Mutations in a nanobody directed at a Flavobacteriaceae response regulator

The starting design was a 120-residue nanobody with no reliably modelled position on its target, a Flavobacteriaceae response regulator containing a CheY-like receiver domain and a helix-turn-helix DNA-binding domain. The target sequence used may represent a single domain.

Target: MKTINAICLIDDDPITIFSVKKLIEVTKITQQVISFNNGIEALDYYKNTSTELFPTLILLDLNMPIIDGWEFIDAFSKLEISKKTFIYILTSSINPEDIKKVDEYDKKHPFSIKHLIKPVTKEKLNELAISICN

Starting nanobody: QVQLQESGGGLVQPGGSLRLSCAASGSTSSISSMGWYRQAPGKQREQVATILSFGMAFYADSVKGRFTISRDNAKNTVYLQMNSLKPEDTAVYYCNAGRLGRDPSADDSWGQGTQVTVSS

This is the structural model for those sequences.
């Protein structure tokens, strides 16, 4: 089965990073998980890494220090990224205003922006991997 | 292997301005981001501003609109222009340099700090 080349996980909570990494490992949907405690370090990584190595999937928390998840997406859109990238925003509930904003961002950008409702589960990760790898 | 030297701190009245500088030397090719943190007495160190190698800059909410970070990559130097200073800006300001490559054994580099005091 096709797998995701790498997953970039951006979240300031080390407990969330640890638990989501373990779930990803169990599913075997990727060979590599790269994590960042803030969006700034992730932006720098994407700018300084070769295109062939870019993680195609970003799991992104909204509530982070310095720049929030929306500010990360805005900054990411200003990078010269030619590789198809999928951003899934991790959220605890469906807020109509957040869903509308996700839809607007998805339409404006050449990369895909979706949401993933917490809790993150093996089933949700497998469904996401099938959708990305088709 | 990266050494950071801050300068430009001092005493200033409320509403005044200061410009901090931080020059990096040593193994500077490994530096990805540079920035400023501050620590007031009895408080934890907090991020103030960060600038990436390609010029994108980020600020803490408490300083947006008053502080401007800039970077001269040829000199490996970062600057913090601080305007409209308030007594709550009083702190030791530390320069920070982050590394490329995500080496888990490598720590960020830190300067010795420079005191900024805002009082009448």
């Amino acid at each position: 089965m096709k797998t995701i080349n790498a997953i970039c996980l951006i979240d300031d909570d080390p407990i969330t990073i640890f638990s989501v990494k373990k779930l990803i490992e169990v599913t075997k949907i990727t060979q590599q998980v790269i994590s960042f405690n803030n969006g700034i370090e992730a932006l720098d990584y994407y700018k300084n890494t070769s295109t062939e190595l870019f993680p195609t999937l970003i799991l992104l928390d909204l509530n982070m220090p310095i720049i929030d998840g929306w500010e990360f997406i805005d900054a990411f859109s200003k990078l010269e990224i030619s590789k198809k990238t999928f951003i899934y925003i991790l959220t605890s509930s469906i807020n109509p205003e957040d869903i509308k904003k996700v839809d607007e961002y998805d339409k404006k950008h050449p990369f895909s922006i979706k949401h993933l409702i917490k809790p993150v589960t093996k089933e949700k990760l497998n469904e996401l991997a099938i959708s990305i790898c088709n | 292997q990266v050494q950071l030297q801050e300068s430009g701190g001092g005493l200033v009245q409320p509403g005044g301005s200061l410009r901090l500088s931080c020059a990096a030397s040593g193994s500077t090719s490994s530096i990805s981001s540079m920035g400023w943190y501050r620590q007031a007495p009895g408080k934890q160190r907090e991020q103030v501003a960060t600038i990436l190698s390609f010029g994108m800059a980020f600020y803490a909410d408490s300083v947006k609109g008053r502080f401007t970070i800039s970077r001269d990559n040829a000199k490996n130097t970062v600057y913090l222009q601080m305007n409209s200073l308030k007594p709550e800006d009083t702190a030791v300001y530390y320069c920070n340099a982050g590394r490329l490559g995500r080496d888990p054994s490598a720590d960020d580099s830190w300067g010795q700090g420079t005191q900024v005091t805002v009082s009448s």

All structures and outcomes here came from computation, and none was measured in an assay. Each variant was made from the best design so far, the incumbent, and compared with it. Residues are numbered sequentially along each chain, without an antibody numbering scheme, and all mutations are in the nanobody's binding loops, CDR1 to CDR3.

(1) Applied to the starting design, p.Pro104Gly in CDR3 was predicted to be detrimental to binding. Proline restrains the backbone, whereas glycine frees it. Neither design had a dependable placement on the target, so no contact explained the loss, and the starting design remained the incumbent.

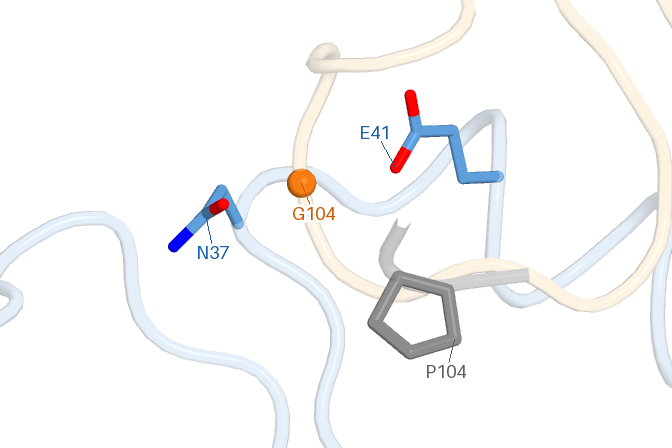
The p.Pro104Gly site near target Asn37 and Glu41, with the old binder laid onto the new pose; in the close-ups, old side chains are gray, new ones orange and target residues blue. Only one of the repeated predictions is pictured each time, with dashes for its possible hydrogen bonds; a bond that most other predictions lack is treated as absent in the text.

(2) On the prediction, p.Phe58Tyr in CDR2 together with p.Leu100Met in CDR3 would make binding weaker. The first added a hydroxyl to an aromatic ring, and the second replaced a branched hydrophobic side chain with a more flexible one. The complex stayed ill-defined, and neither mutation could be blamed individually. Both were dropped.

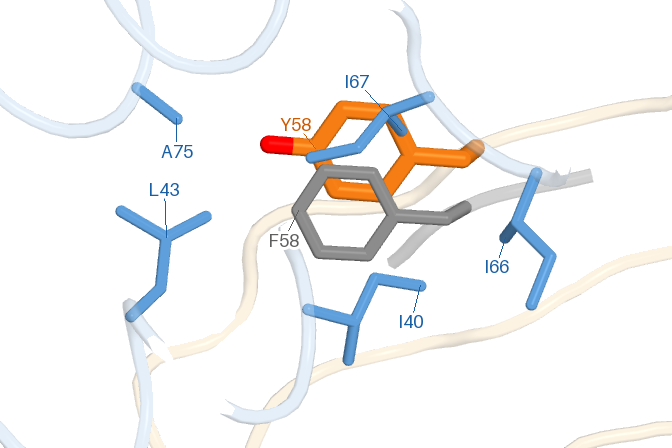
The p.Phe58Tyr site with target Ile40, Leu43, Ile66, Ile67 and Ala75.

(3) With p.Phe58Ile, the nanobody was modelled as binding more loosely than the incumbent. This CDR2 position stayed hydrophobic but exchanged a flat ring for a smaller, branched group. Ring size or shape may have mattered, although there were no trustworthy contacts to confirm it. Phe58 was retained.

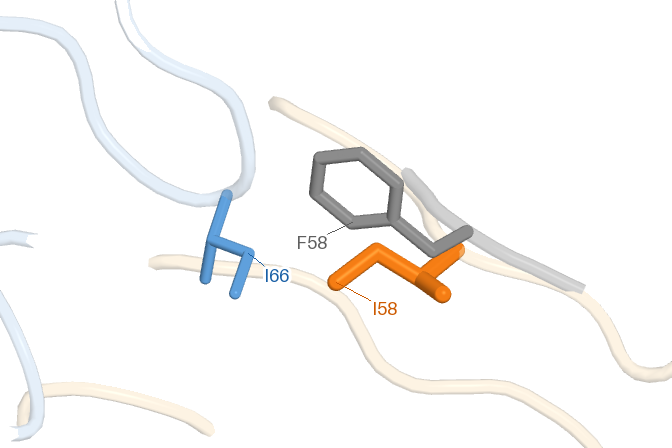
The p.Phe58Ile site near target Ile66, with the old binder laid onto the new pose.

(4) Relative to the incumbent, p.Phe54Tyr in CDR2 was predicted to be unfavorable for binding. The ring was preserved and gained a hydroxyl, which is costly to bury without a hydrogen-bond partner. Whether that applied here was unclear, since neither design docked convincingly. Phe54 stayed.

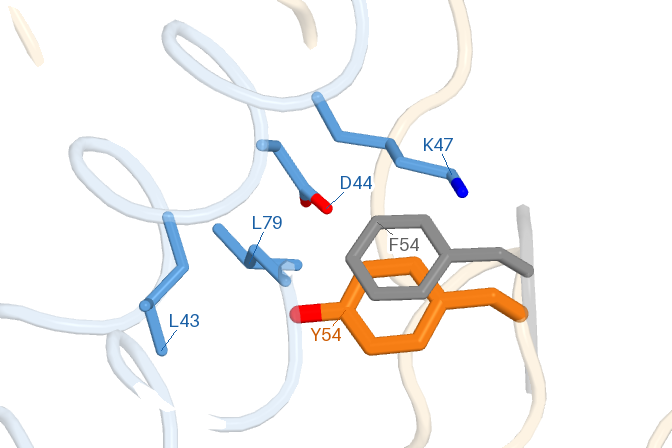
The p.Phe54Tyr site with target Leu43, Asp44, Lys47 and Leu79.

(5) The p.Phe58Arg variant's affinity was estimated to be lower than the incumbent's, and it was set aside. A long, positively charged side chain replaced the CDR2 ring, and the binding position remained uncertain. Taken with the isoleucine result, this suggested a preference for phenylalanine that neither an aliphatic group nor a positive charge satisfied.

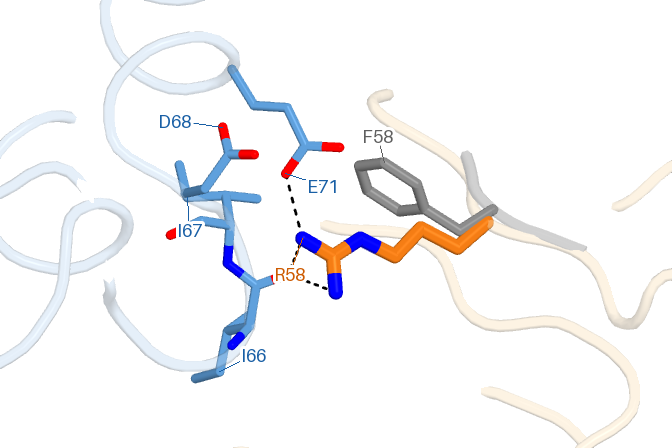
The p.Phe58Arg site near target Ile66, Ile67, Asp68 and Glu71, with the old binder laid onto the new pose.

(6) Applied to the incumbent, p.Thr50Glu in CDR2 was predicted to impair binding. A small, neutral residue became longer and negatively charged, and so harder to remove from water. With no secure placement before or after, the cause stayed unknown. Thr50 was kept.

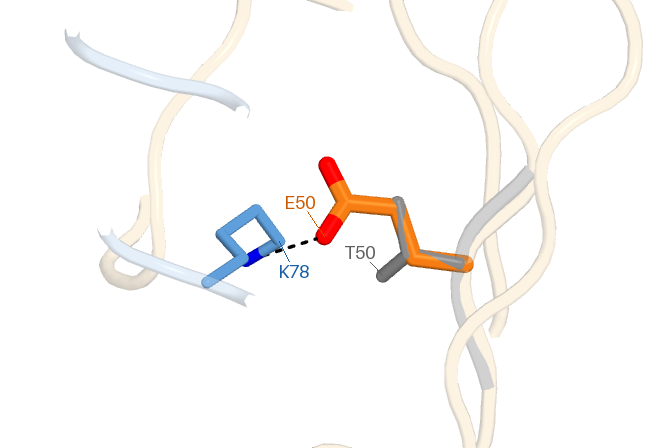
The p.Thr50Glu site near target Lys78, with the old binder laid onto the new pose.

(7) According to the model, p.Ser32Ala in CDR1 would weaken binding. It removed a hydroxyl and left a methyl group incapable of hydrogen bonding. The complex was too uncertain to identify a lost partner, and the mutation was discarded.

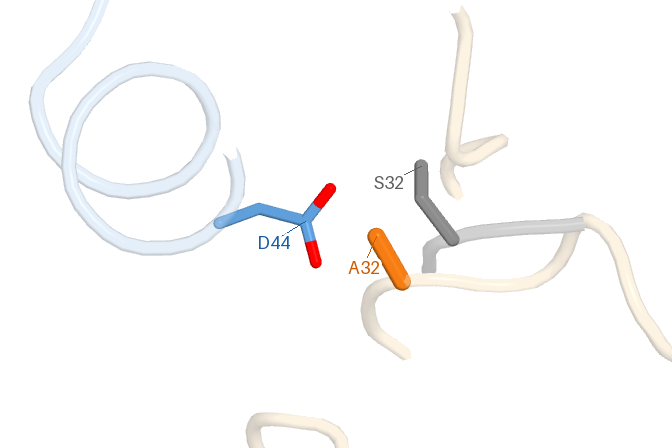
The p.Ser32Ala site beside target Asp44.

(8) With p.Ser32Asn at the same CDR1 position, the nanobody was expected to bind more loosely than the incumbent. The amide could both donate and accept hydrogen bonds, yet no reliable interface emerged. Polarity alone seemed insufficient here, and the incumbent stood.

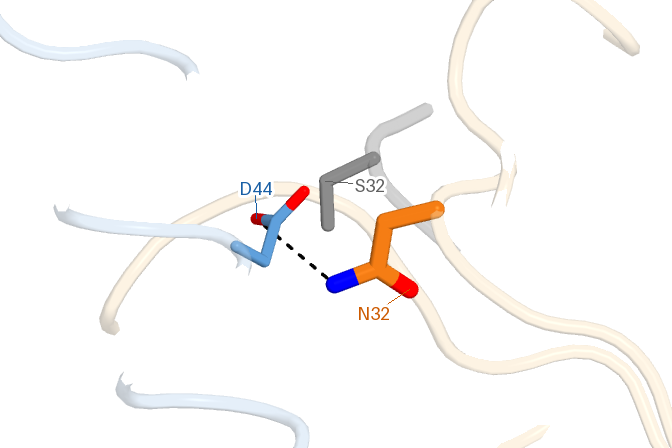
The p.Ser32Asn site beside target Asp44.

(9) Against the incumbent, p.Leu52His in CDR2 was computed to be detrimental to binding. It put a polar imidazole ring in place of a hydrocarbon side chain. Loss of hydrophobic surface was a possible reason, but neither design supplied credible contacts. Leu52 remained.

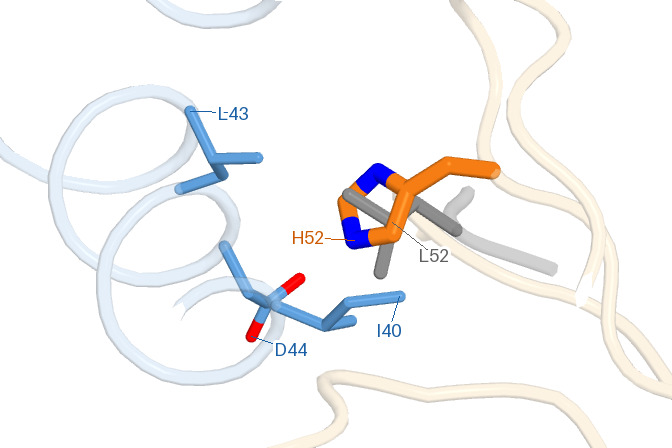
The p.Leu52His site with target Ile40, Leu43 and Asp44.

(10) The affinity of the variant combining p.Leu100Ser and p.Pro104Gly, both in CDR3, was estimated to be higher than the incumbent's. The previously unplaced nanobody now had a defined position, with its Ser100 hydrogen-bonded to Asp44 in a target helix, a bond leucine's side chain could not make. Gly104 had no persistent target contact and had been unfavorable alone. Serine was never tested alone, however, so the gain belonged to the pair. This variant became the incumbent.

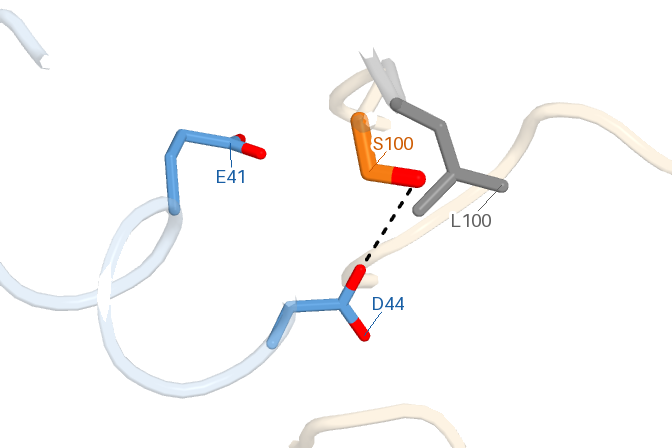
The p.Leu100Ser site with target Glu41 and Asp44, with the old binder laid onto the new pose.

(11) Applied to this new incumbent, p.Arg99His in CDR3 was predicted to harm binding. Arg99 had only grazed target Glu41, and with histidine the placement became unreliable again. A shorter, mostly neutral side chain may have lost attraction to this acidic surface, though so light a contact was thin evidence. Arg99 was retained.

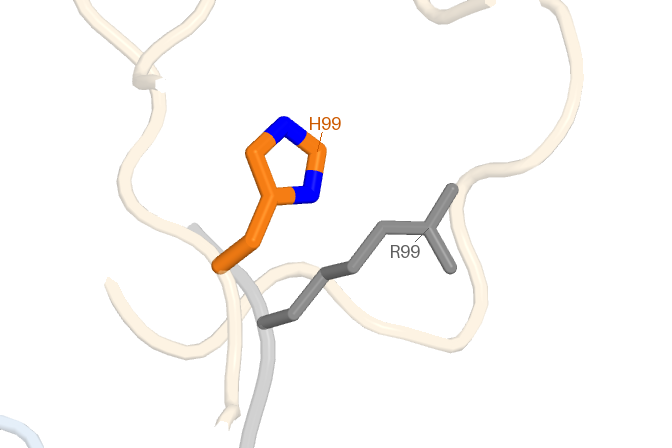
The p.Arg99His site, with no target residue close enough to be drawn.

(12) On the prediction, p.Ser32Tyr in CDR1 would make binding much stronger. Ser32 had hydrogen-bonded to target Glu41 and rested against Asp44. Tyr32 instead hydrogen-bonded to Asn38 in a target loop and lay against helical Ile40, Glu41 and Asp44. The gain plausibly came from a broad ring that covered the helix surface while carrying a hydroxyl to another partner, a combination that alanine and asparagine lacked. The mutation was carried forward.

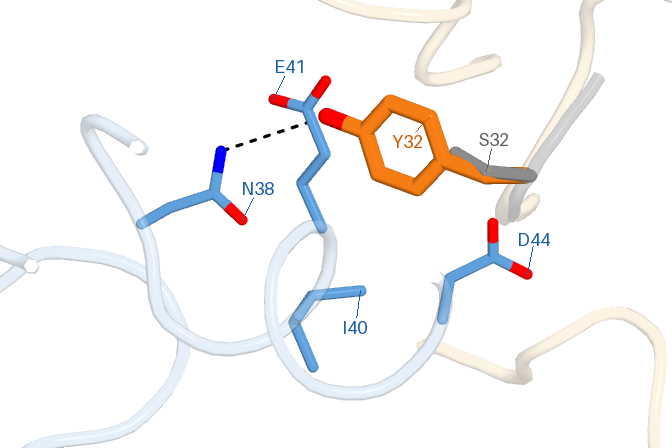
The p.Ser32Tyr site with target Asn38, Ile40, Glu41 and Asp44.

(13) With p.Gly101Thr in CDR3, the nanobody was modelled as binding far more loosely than the incumbent. Gly101 had just brushed target Glu41, and the threonine variant had no dependable placement. A branched side chain may have crowded the helix or disfavored a loop shape accessible to glycine; the faint contact did not settle which. Gly101 stayed.

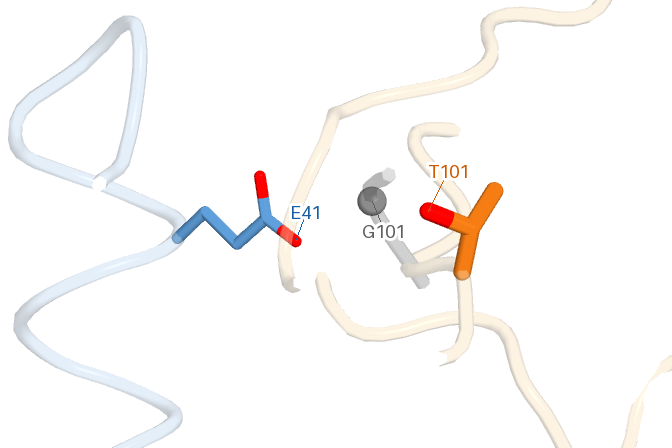
The p.Gly101Thr site near target Glu41, with the variant laid onto the earlier design's pose.

(14) Relative to the incumbent, p.Tyr32Asn in CDR1 with p.Phe58Tyr in CDR2 was predicted to be highly detrimental to binding. Tyr32 had engaged target Asn38, Ile40, Glu41 and Asp44, while Phe58 had nestled against Ile40, Leu43, Ile67 and Ala75. The variant lost that defined arrangement. Removing one ring and adding a hydroxyl near a hydrophobic patch could each have hurt, but their effects were inseparable. Neither was adopted.

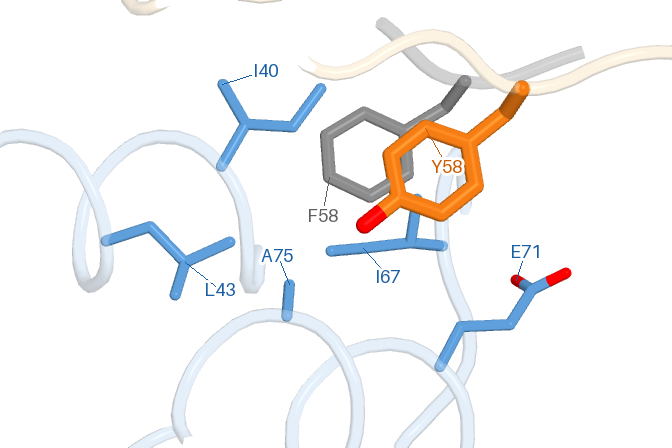
The p.Phe58Tyr site with target Ile40, Leu43, Ile67, Glu71 and Ala75.

(15) The affinity of the variant carrying p.Tyr32Asn in CDR1 and p.Gly98Arg in CDR3 was estimated to be far below the incumbent's. Tyrosine's hydrogen bond to target Asn38 and its cover of the helix gave way to an uncertain complex. Gly98 had made no lasting target contact, but bulky arginine might have disturbed the loop. Sharing p.Tyr32Asn with the preceding variant cast suspicion on that mutation without isolating it. The pair was rejected.

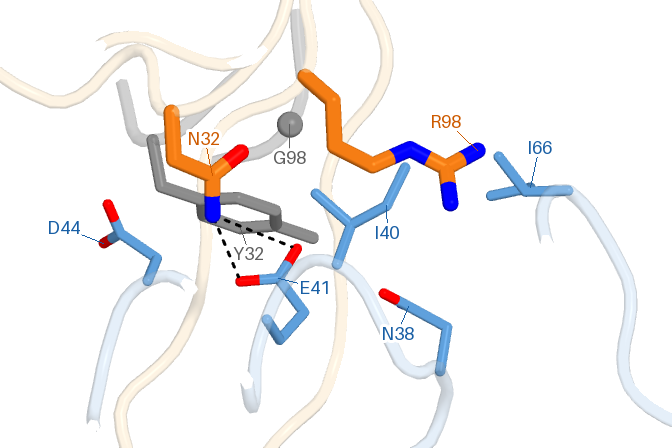
The p.Tyr32Asn and p.Gly98Arg sites with target Asn38, Ile40, Glu41, Asp44 and Ile66.

(16) Applied to the incumbent, p.Ser33Ala in CDR1 was predicted to be beneficial for binding. Serine and alanine both made only glancing contact with target Ile40, so the contacts did not explain the gain. Shedding a hydroxyl beside a hydrophobic residue may have made burial easier. This variant became the incumbent.

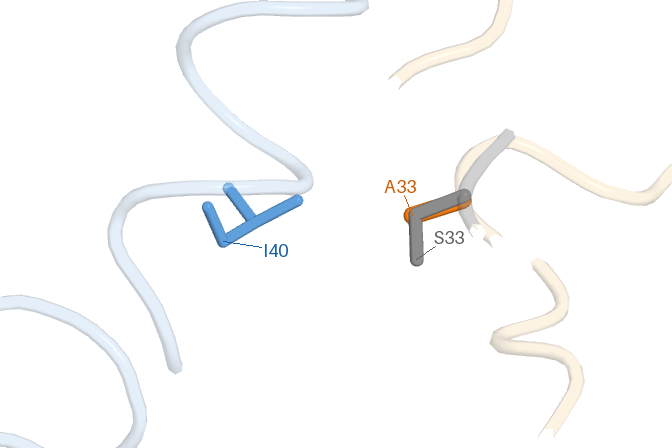
The p.Ser33Ala site beside target Ile40.

(17) According to the model, p.Tyr32Ser in CDR1 would make binding much weaker. Restoring serine removed the ring that had lain along target Ile40, Glu41 and Asp44 and the hydroxyl that had reached Asn38, and no reliable placement survived. This single reversal supported the importance of Tyr32, and the incumbent was kept.

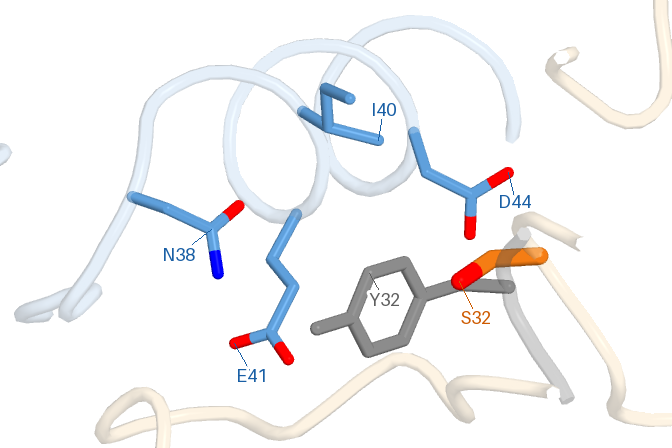
The p.Tyr32Ser site with target Asn38, Ile40, Glu41 and Asp44.

The best design overall was variant 16, carrying p.Ser32Tyr, p.Ser33Ala, p.Leu100Ser and p.Pro104Gly. It was predicted to bind far better than the start, with moderate confidence in its interface.

Final nanobody: QVQLQESGGGLVQPGGSLRLSCAASGSTSSIYAMGWYRQAPGKQREQVATILSFGMAFYADSVKGRFTISRDNAKNTVYLQMNSLKPEDTAVYYCNAGRSGRDGSADDSWGQGTQVTVSS

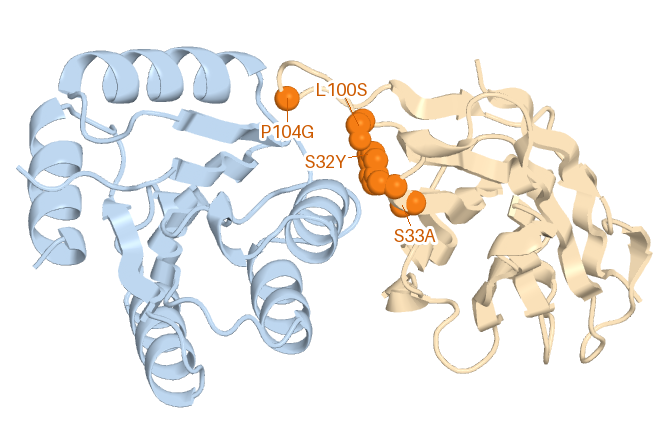
The whole final complex, with the target pale blue, the binder pale orange and the side chains that differ from the start shown as orange spheres.

The predictions favored a binder that covered the target's helical surface around Ile40, together with neighboring loops. In CDR1, this called for a large aromatic residue with a polar tip at position 32, where tyrosine lay on the helix and hydrogen-bonded to target Asn38. Small, nonpolar alanine was preferred to serine at position 33.

CDR2 supplied largely hydrophobic contacts. Binder Phe58 met target Ile40, Leu43, Ile67 and Ala75; Leu52 met Ile40, Leu43 and Asp44; and Phe54 met Lys47 and Leu79. Small, neutral Thr50 rested on target Ile66, and Met56, which was never varied, on Ala75. In CDR3, the predictions favored Ser100 and Gly104 as a pair, with Arg99 and Gly101 retained, although the Ser100 hydrogen bond was not among the final design's main contacts.

The clearest things to avoid, on these predictions, were shrinking binder Tyr32 and replacing Gly101 with threonine. Histidine at position 99 was also disfavored. So were added polarity or charge at positions 50, 52, 54 and 58 and isoleucine at 58, though these were tested singly only before the nanobody had a defined position on the target.